# Substitutions in a minibinder against peptide deformylase

A histidine, the only one in the binding site, sat in a loop of bacterial peptide deformylase, shortly before a helix bearing both nonpolar and charged side chains. A 74-residue helical minibinder was varied against this surface. No assay was run: all structures and binding outcomes here were computed predictions.

Target sequence: MILKVPKEAESPMLYKPSRELSLEEIKSAKIKKFTVDLIETMYAKNGVGIASVQVANPIALCIIARDFTPEKKTDMVLINPKFEKVSVLRDWDEEGCLSVPKIYGKVRRYKKIKVSALDENGEKLEFVAKEFFARICQHEIDHLNGILFNSKAKNLHSLDAQAMIERQSKLEDKK

Starting binder: GREARRRSLKAAQRAAREEYNRLERRIKRLQAIIAARGIKDPGSKKAVETRALIMRQAKVLIRYWYIDEALERL

Modelled complex:
């Protein structure tokens, strides 16, 4: 089922820490079904990742799309995740968010992090993430800590394909 | 000079808009094929290609905006 993704202005829970899940909850049919729906929602919205709080469920669960994982075989479920830097090296890149539509900005992220979490079966998961994969992990884990990318971004700007079309039309009319 | 730079930026902006539109047509065609064939697997070749084009299109839109900002400051 495709879940609703409210805009940030409609979702004050986006600015609050999400609740951690117990092992019993992780193994429940309810959370397994929710995880399936969250993955489907991410793909329907063309997301590279999604956090549970973005669909108005403030639990510490997020998804990374398989295309951006090292193995590229299955979507990665991270439950109760944390990260810490492995290197001080950082880079700037453009980020956007499904909860803040049409808003983009440059965010500085660690290039290499260690992630610890539980997987969809409640088993321990630890790995080192690099480059764009590391960026996605930091973005999604920040969501679970009540931190949106735009609070860290510089050069916030609104990008709208319809505005691009309208601006070009007006320029042509003035010629 | 300033006028030559303005012409160069306007040309780059038109090119970015044209690229955006080409990507939009390709994305729509792939989405129609996915729907017609009932493809549900996000790992399928067509699904992966579609998402790659959507990400490329987002980068083109961002480039358009930076050019627009440069024109406004010029």
């Amino acid at each position: 089922m495709i879940l609703k993704v409210p805009k940030e202005a409609e979702s004050p829970m986006l600015y609050k820490p999400s609740r951690e899940l117990s092992l019993e909850e992780i193994k429940s049919a309810k959370i397994k079904k929710f995880t399936v729906d969250l993955i489907e929602t991410m793909y329907a919205k063309n997301g590279v990742g999604i956090a549970s709080v973005q669909v108005a469920n403030p639990i510490a669960l997020c998804i990374i799309a398989r295309d951006f994982t090292p193995e590229k075989k299955t979507d990665m479920v991270l439950i109760n995740p944390k990260f810490e830097k492995v290197s001080v090296l950082r880079d700037w890149d453009e980020e956007g968010c499904l909860s803040v539509p049409k808003i983009y900005g440059k965010v500085r992220r660690y290039k290499k992090i260690k992630v610890s979490a539980l997987d969809e079966n409640g088993e321990k998961l630890e790995f080192v993430a690099k480059e764009f994969f590391a960026r996605i992990c930091q973005h999604e884990i920040d969501h679970l800590n009540g931190i949106l990318f735009n609070s860290k971004a510089k050069n916030l700007h609104s990008l709208d394909a319809q505005a691009m079309i309208e601006r070009q039309s007006k320029l042509e009319d003035k010629k | 000079g300033r006028e030559a730079r303005r012409r160069s930026l306007k040309a780059a902006q038109r090119a970015a808009r044209e690229e955006y539109n080409r990507l939009e047509r390709r994305i729509k065609r792939l989405q129609a094929i996915i729907a017609a064939r009932g493809i549900k697997d996000p790992g399928s070749k067509k699904a992966v290609e579609t998402r790659a084009l959507i990400m490329r299109q987002a980068k083109v839109l961002i480039r358009y905006w930076y050019i627009d900002e440069a024109l406004e400051r010029l």

Each design made one substitution in the parent sequence, meaning the best binder up to that point.

## 1. p.Tyr64Met

Predicted binding was stronger with p.Tyr64Met, in the binder's second helix, and this design became the parent sequence. Tyrosine had rested against target Met164, whereas methionine only grazed Met164, Ile165 and Gln168. Elsewhere, target Gln168 gained packing from binder Gln13 and a hydrogen bond from binder Asp68, while binder Met55 lost contact with target Val48. The slimmer, flexible side chain may have let its neighbours settle closer.

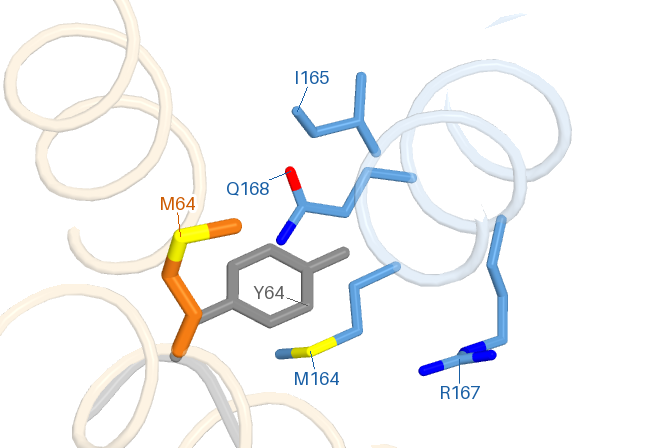
The p.Tyr64Met substitution, old side chain gray and new orange, with target Met164, Ile165, Arg167 and Gln168 in blue. Here and below, any dashes link polar atoms that lie close in one sampled model; some don't hold up in repeat predictions, and the text doesn't count them.

## 2. p.Glu72Asn

Near the end of helix 2, p.Glu72Asn left the prediction essentially unchanged and was not kept. Glutamate had formed a salt bridge with target Arg167 in the starting binder but only brushed it in the parent sequence. Asparagine made no lasting contact, so apparently little was lost.

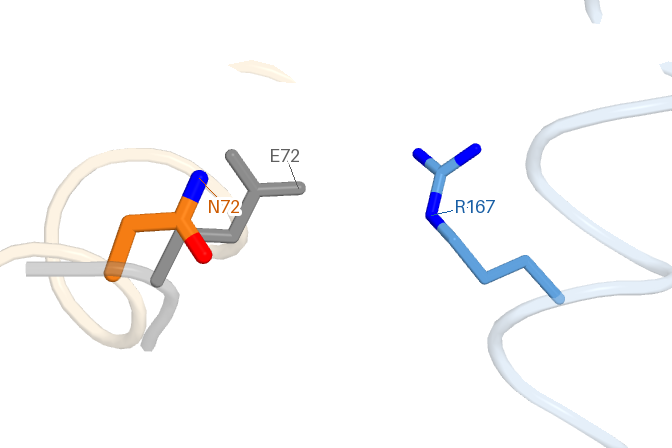
Binder p.Glu72Asn beside target Arg167.

## 3. p.Trp65Met

The p.Trp65Met design came out far behind in the prediction. Tryptophan, on helix 2, had lain against target His157 and Leu159; with methionine, the binder could not be placed reliably. A flexible hydrophobic chain was probably a poor replacement for a broad, flat ring.

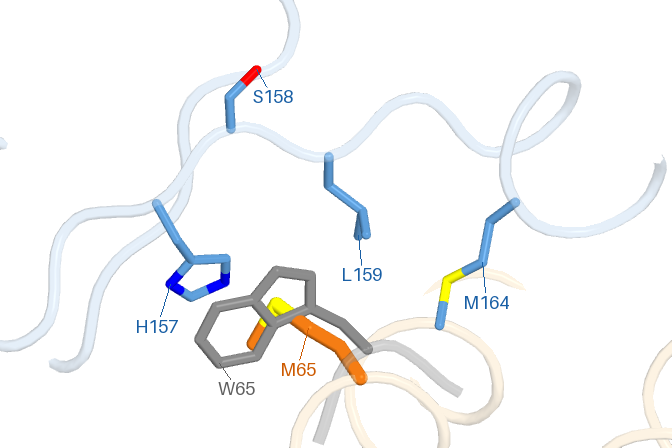
Binder p.Trp65Met with target His157, Ser158, Leu159 and Met164.

## 4. p.Gln13Val

In helix 1, p.Gln13Val came out about level, and the parent sequence stood. Valine packed against target Gln168 as glutamine had, and binder Asp68 added packing there. The contact from position 13 did not seem to require an amide.

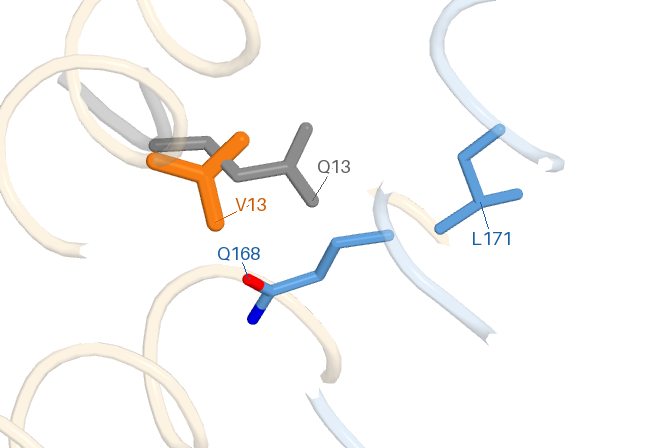
Binder p.Gln13Val near target Gln168 and Leu171.

## 5. p.Gly43Ser

The loop substitution p.Gly43Ser weakened predicted binding and was dropped. Both residues merely skimmed target Arg66, so the contacts did not explain the loss. Glycine may have allowed a backbone shape less accessible to serine.

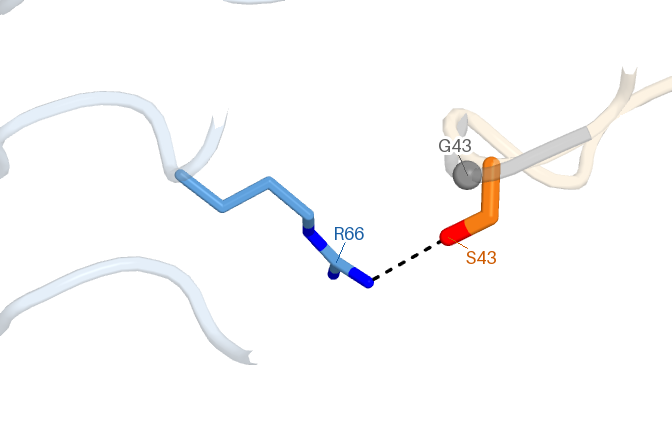
Binder p.Gly43Ser next to target Arg66.

## 6. p.Trp65Gln

With p.Trp65Gln, predicted binding was much weaker. The ring that had covered target His157 and Leu159 was gone, and no dependable binding arrangement emerged. A polar chain had now fared like methionine, suggesting that ring shape mattered.

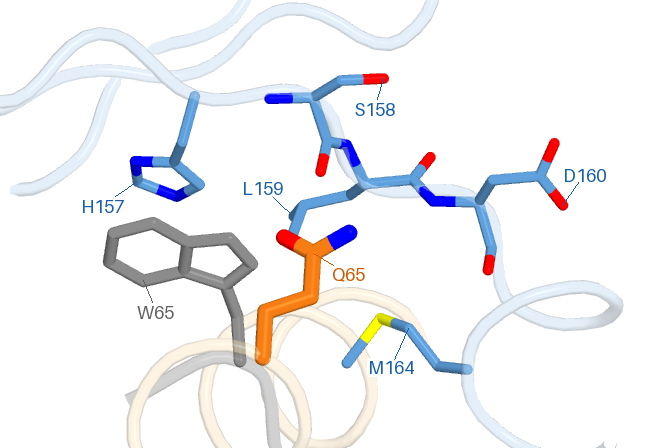
The p.Trp65Gln variant overlaid on the earlier pose, with target His157, Ser158, Leu159, Asp160 and Met164.

## 7. p.Arg51Ser

Shortening a helix 2 side chain through p.Arg51Ser put the design far behind in the prediction. Arginine had both leaned on target Tyr43 and formed a salt bridge with Asp67. Serine presumably lacked the reach and charge for these roles, and the binder's placement became uncertain.

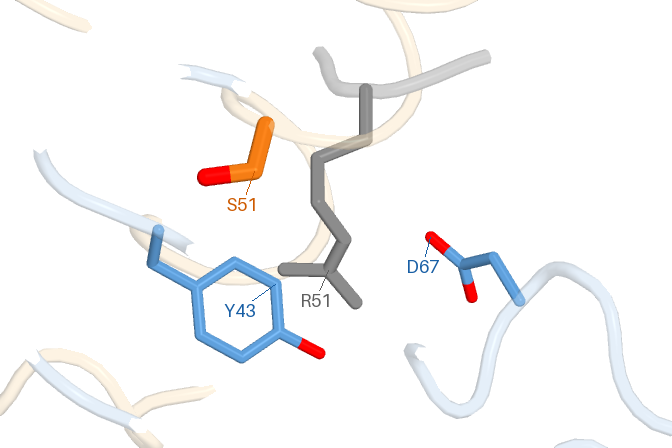
Binder p.Arg51Ser with target Tyr43 and Asp67.

## 8. p.Tyr66Arg

Predicted binding fell sharply with p.Tyr66Arg, also in helix 2. Tyrosine had hydrogen-bonded to Glu94 on a target strand. Arginine could in principle pair with that carboxylate, yet it yielded no trustworthy complex, hinting that the rigid ring and its well-placed hydroxyl counted for more than opposite charge.

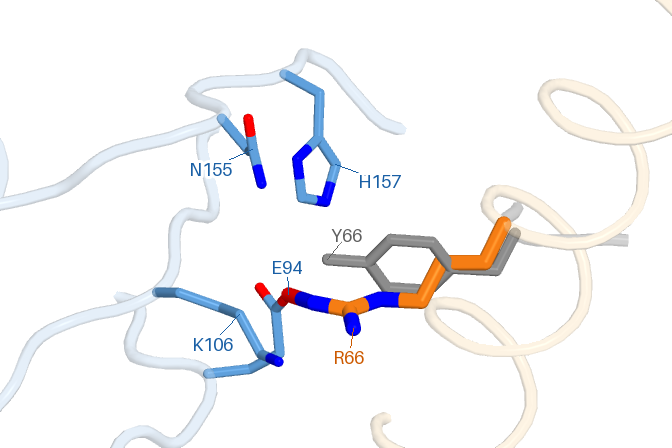
Binder p.Tyr66Arg among target Glu94, Lys106, Asn155 and His157.

## 9. p.Trp65Tyr

The p.Trp65Tyr design came out ahead in the prediction and became the parent sequence. Tyrosine preserved the packing against target His157 and Leu159. Its binder neighbour Tyr66 gained packing against target Glu94 and Lys106, plus a hydrogen bond to Asn155. The smaller ring may have retained an aromatic face while letting that neighbour approach.

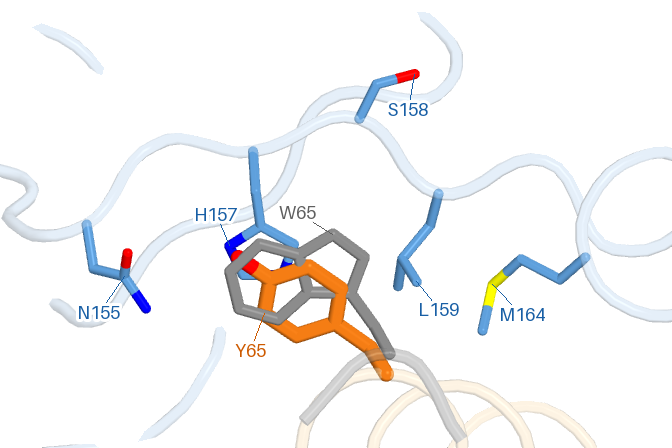
Binder p.Trp65Tyr with target Asn155, His157, Ser158, Leu159 and Met164.

## 10. p.Asp68Leu

Late in helix 2, p.Asp68Leu made no appreciable difference to predicted binding and was set aside. Aspartate had touched and hydrogen-bonded to target Gln168; leucine instead packed against Met164, Arg167 and Gln168. Binder Ile62 gained contact with target Leu159, as did binder Met64 and Tyr65 with target Met164. However, binder Arg17 lost its salt bridge to target Glu172, and binder Tyr20 left target Ile165. Gains on one helix seemed to offset losses on the other.

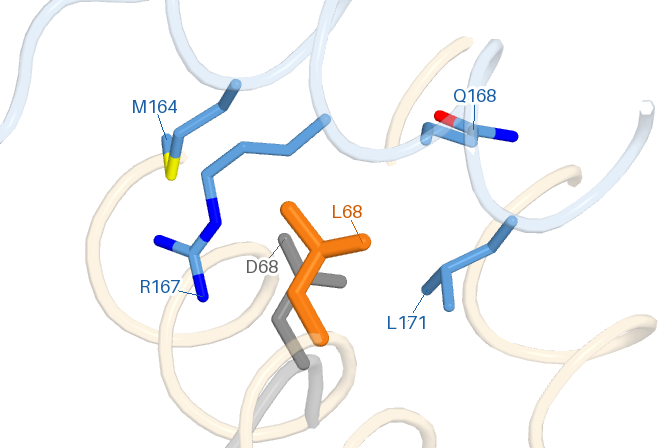
Binder p.Asp68Leu near target Met164, Arg167, Gln168 and Leu171.

## 11. p.Tyr65Thr

After p.Tyr65Thr, predicted binding was far weaker, and the model settled on no reliable complex. Short, branched threonine probably could not span target His157 and Leu159 as tyrosine had, consistent with the other non-aromatic replacements here.

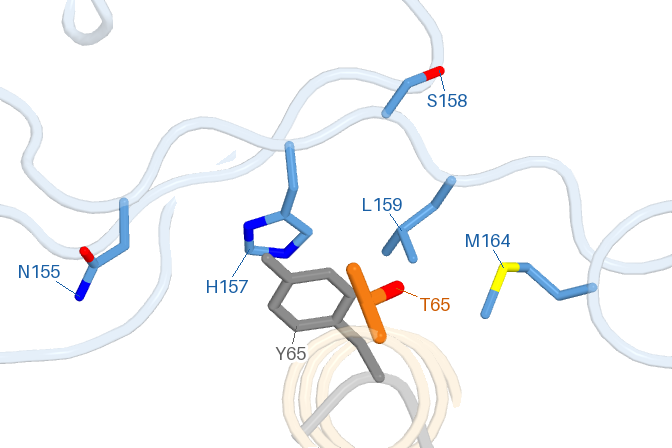
Binder p.Tyr65Thr beside target Asn155, His157, Ser158, Leu159 and Met164.

## 12. p.Pro42Asp

In the binder's loop, p.Pro42Asp came out far behind the parent sequence. Proline had nestled against target Tyr43, whereas aspartate left the docking unresolved. Losing both a backbone restraint and a nonpolar partner for the aromatic ring was a plausible cause.

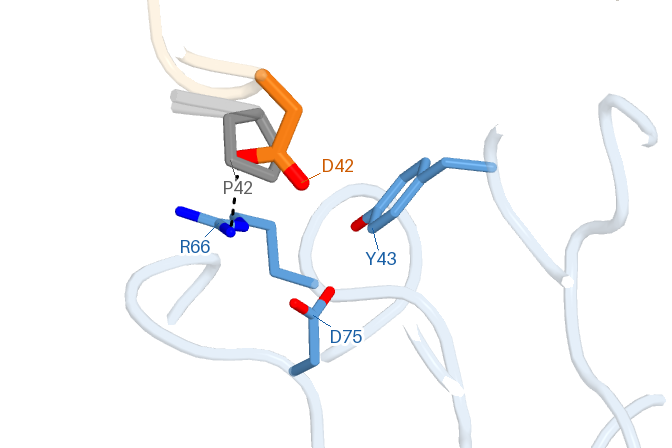
Binder p.Pro42Asp with target Tyr43, Arg66 and Asp75.

## 13. p.Leu61Phe

The helix 2 substitution p.Leu61Phe greatly weakened predicted binding. Leucine had fitted among target Leu159, Ala161 and Met164. Phenylalanine, although also hydrophobic, gave no credible placement, perhaps because its rigid ring was too bulky for that space.

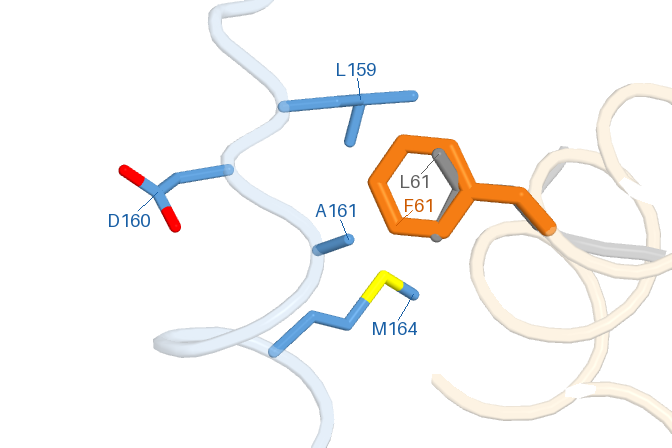
Binder p.Leu61Phe among target Leu159, Asp160, Ala161 and Met164.

## 14. p.Ala58Leu

With p.Ala58Leu, predicted binding was stronger, and the substitution was carried forward. Alanine, midway along helix 2, had made no persistent contact, but leucine reached target Tyr104. The longer nonpolar chain likely covered aromatic surface that a methyl group could not.

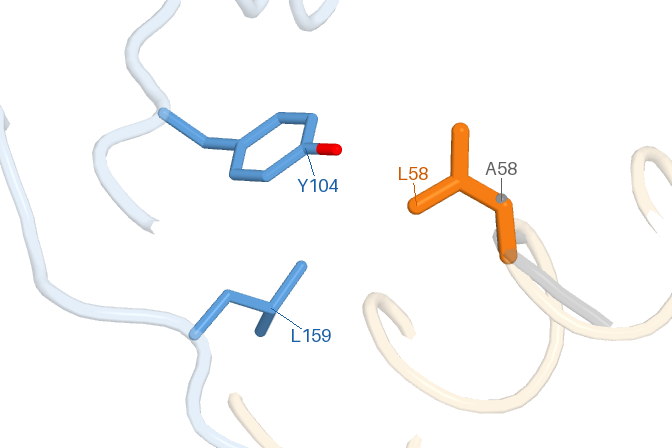
Binder p.Ala58Leu near target Tyr104 and Leu159.

## 15. p.Arg51Tyr

The prediction placed p.Arg51Tyr far behind the parent sequence, with no well-defined binding mode. Tyrosine offered bulk that might have met target Tyr43, but could not replace arginine's salt bridge to Asp67. Together with the serine result, this pointed to a need for positive charge on a long chain.

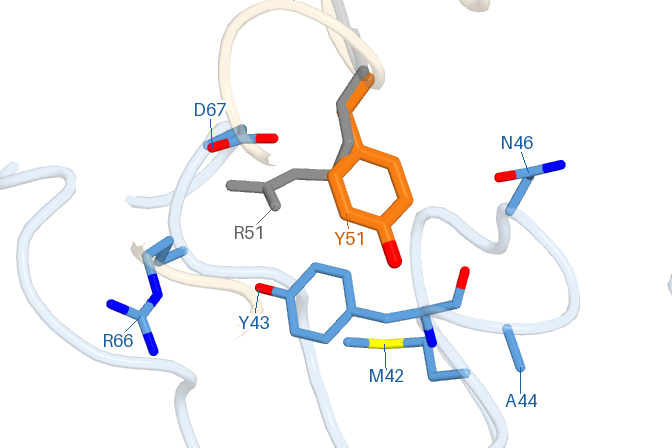
The p.Arg51Tyr variant overlaid on the earlier pose, with target residues including Tyr43, Asn46, Arg66 and Asp67.

## The resulting binder

The best was design 14, carrying p.Ala58Leu + p.Tyr64Met + p.Trp65Tyr, which came out far ahead of the starting binder in a confidently predicted complex.

Final sequence: GREARRRSLKAAQRAAREEYNRLERRIKRLQAIIAARGIKDPGSKKAVETRALIMRQLKVLIRMYYIDEALERL

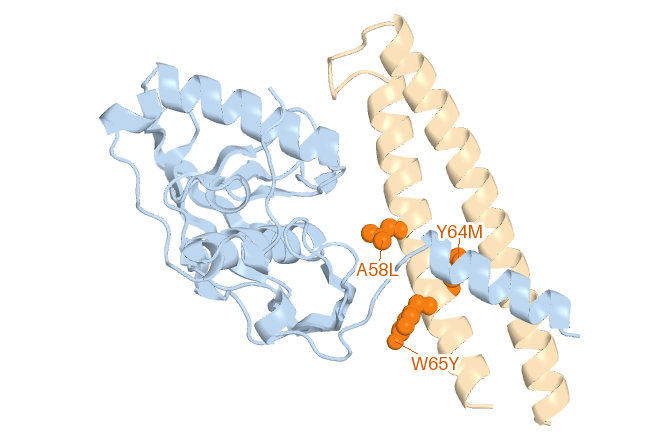
The whole final complex, target pale blue and binder pale orange, with side chains differing from the start as orange spheres.

## What the predictions favored

Helix 2 carried most of the modelled interface. The predictions favored an aromatic ring at binder position 65 against target His157 and Leu159, tyrosine more than tryptophan. They also favored binder Tyr66 at target Glu94, Arg51 at target Asp67, leucines at positions 58 and 61, and methionine over tyrosine at 64. In the binder's loop, Pro42 against target Tyr43 and the adjacent Gly43 were best retained.

Binder positions 13, 68 and 72 each tolerated the one alternative tried. The changes to avoid, by these predictions, were removing the ring at 65 or 66, neutralizing position 51, enlarging Leu61 to phenylalanine, and putting polar residues in place of the loop's proline or glycine.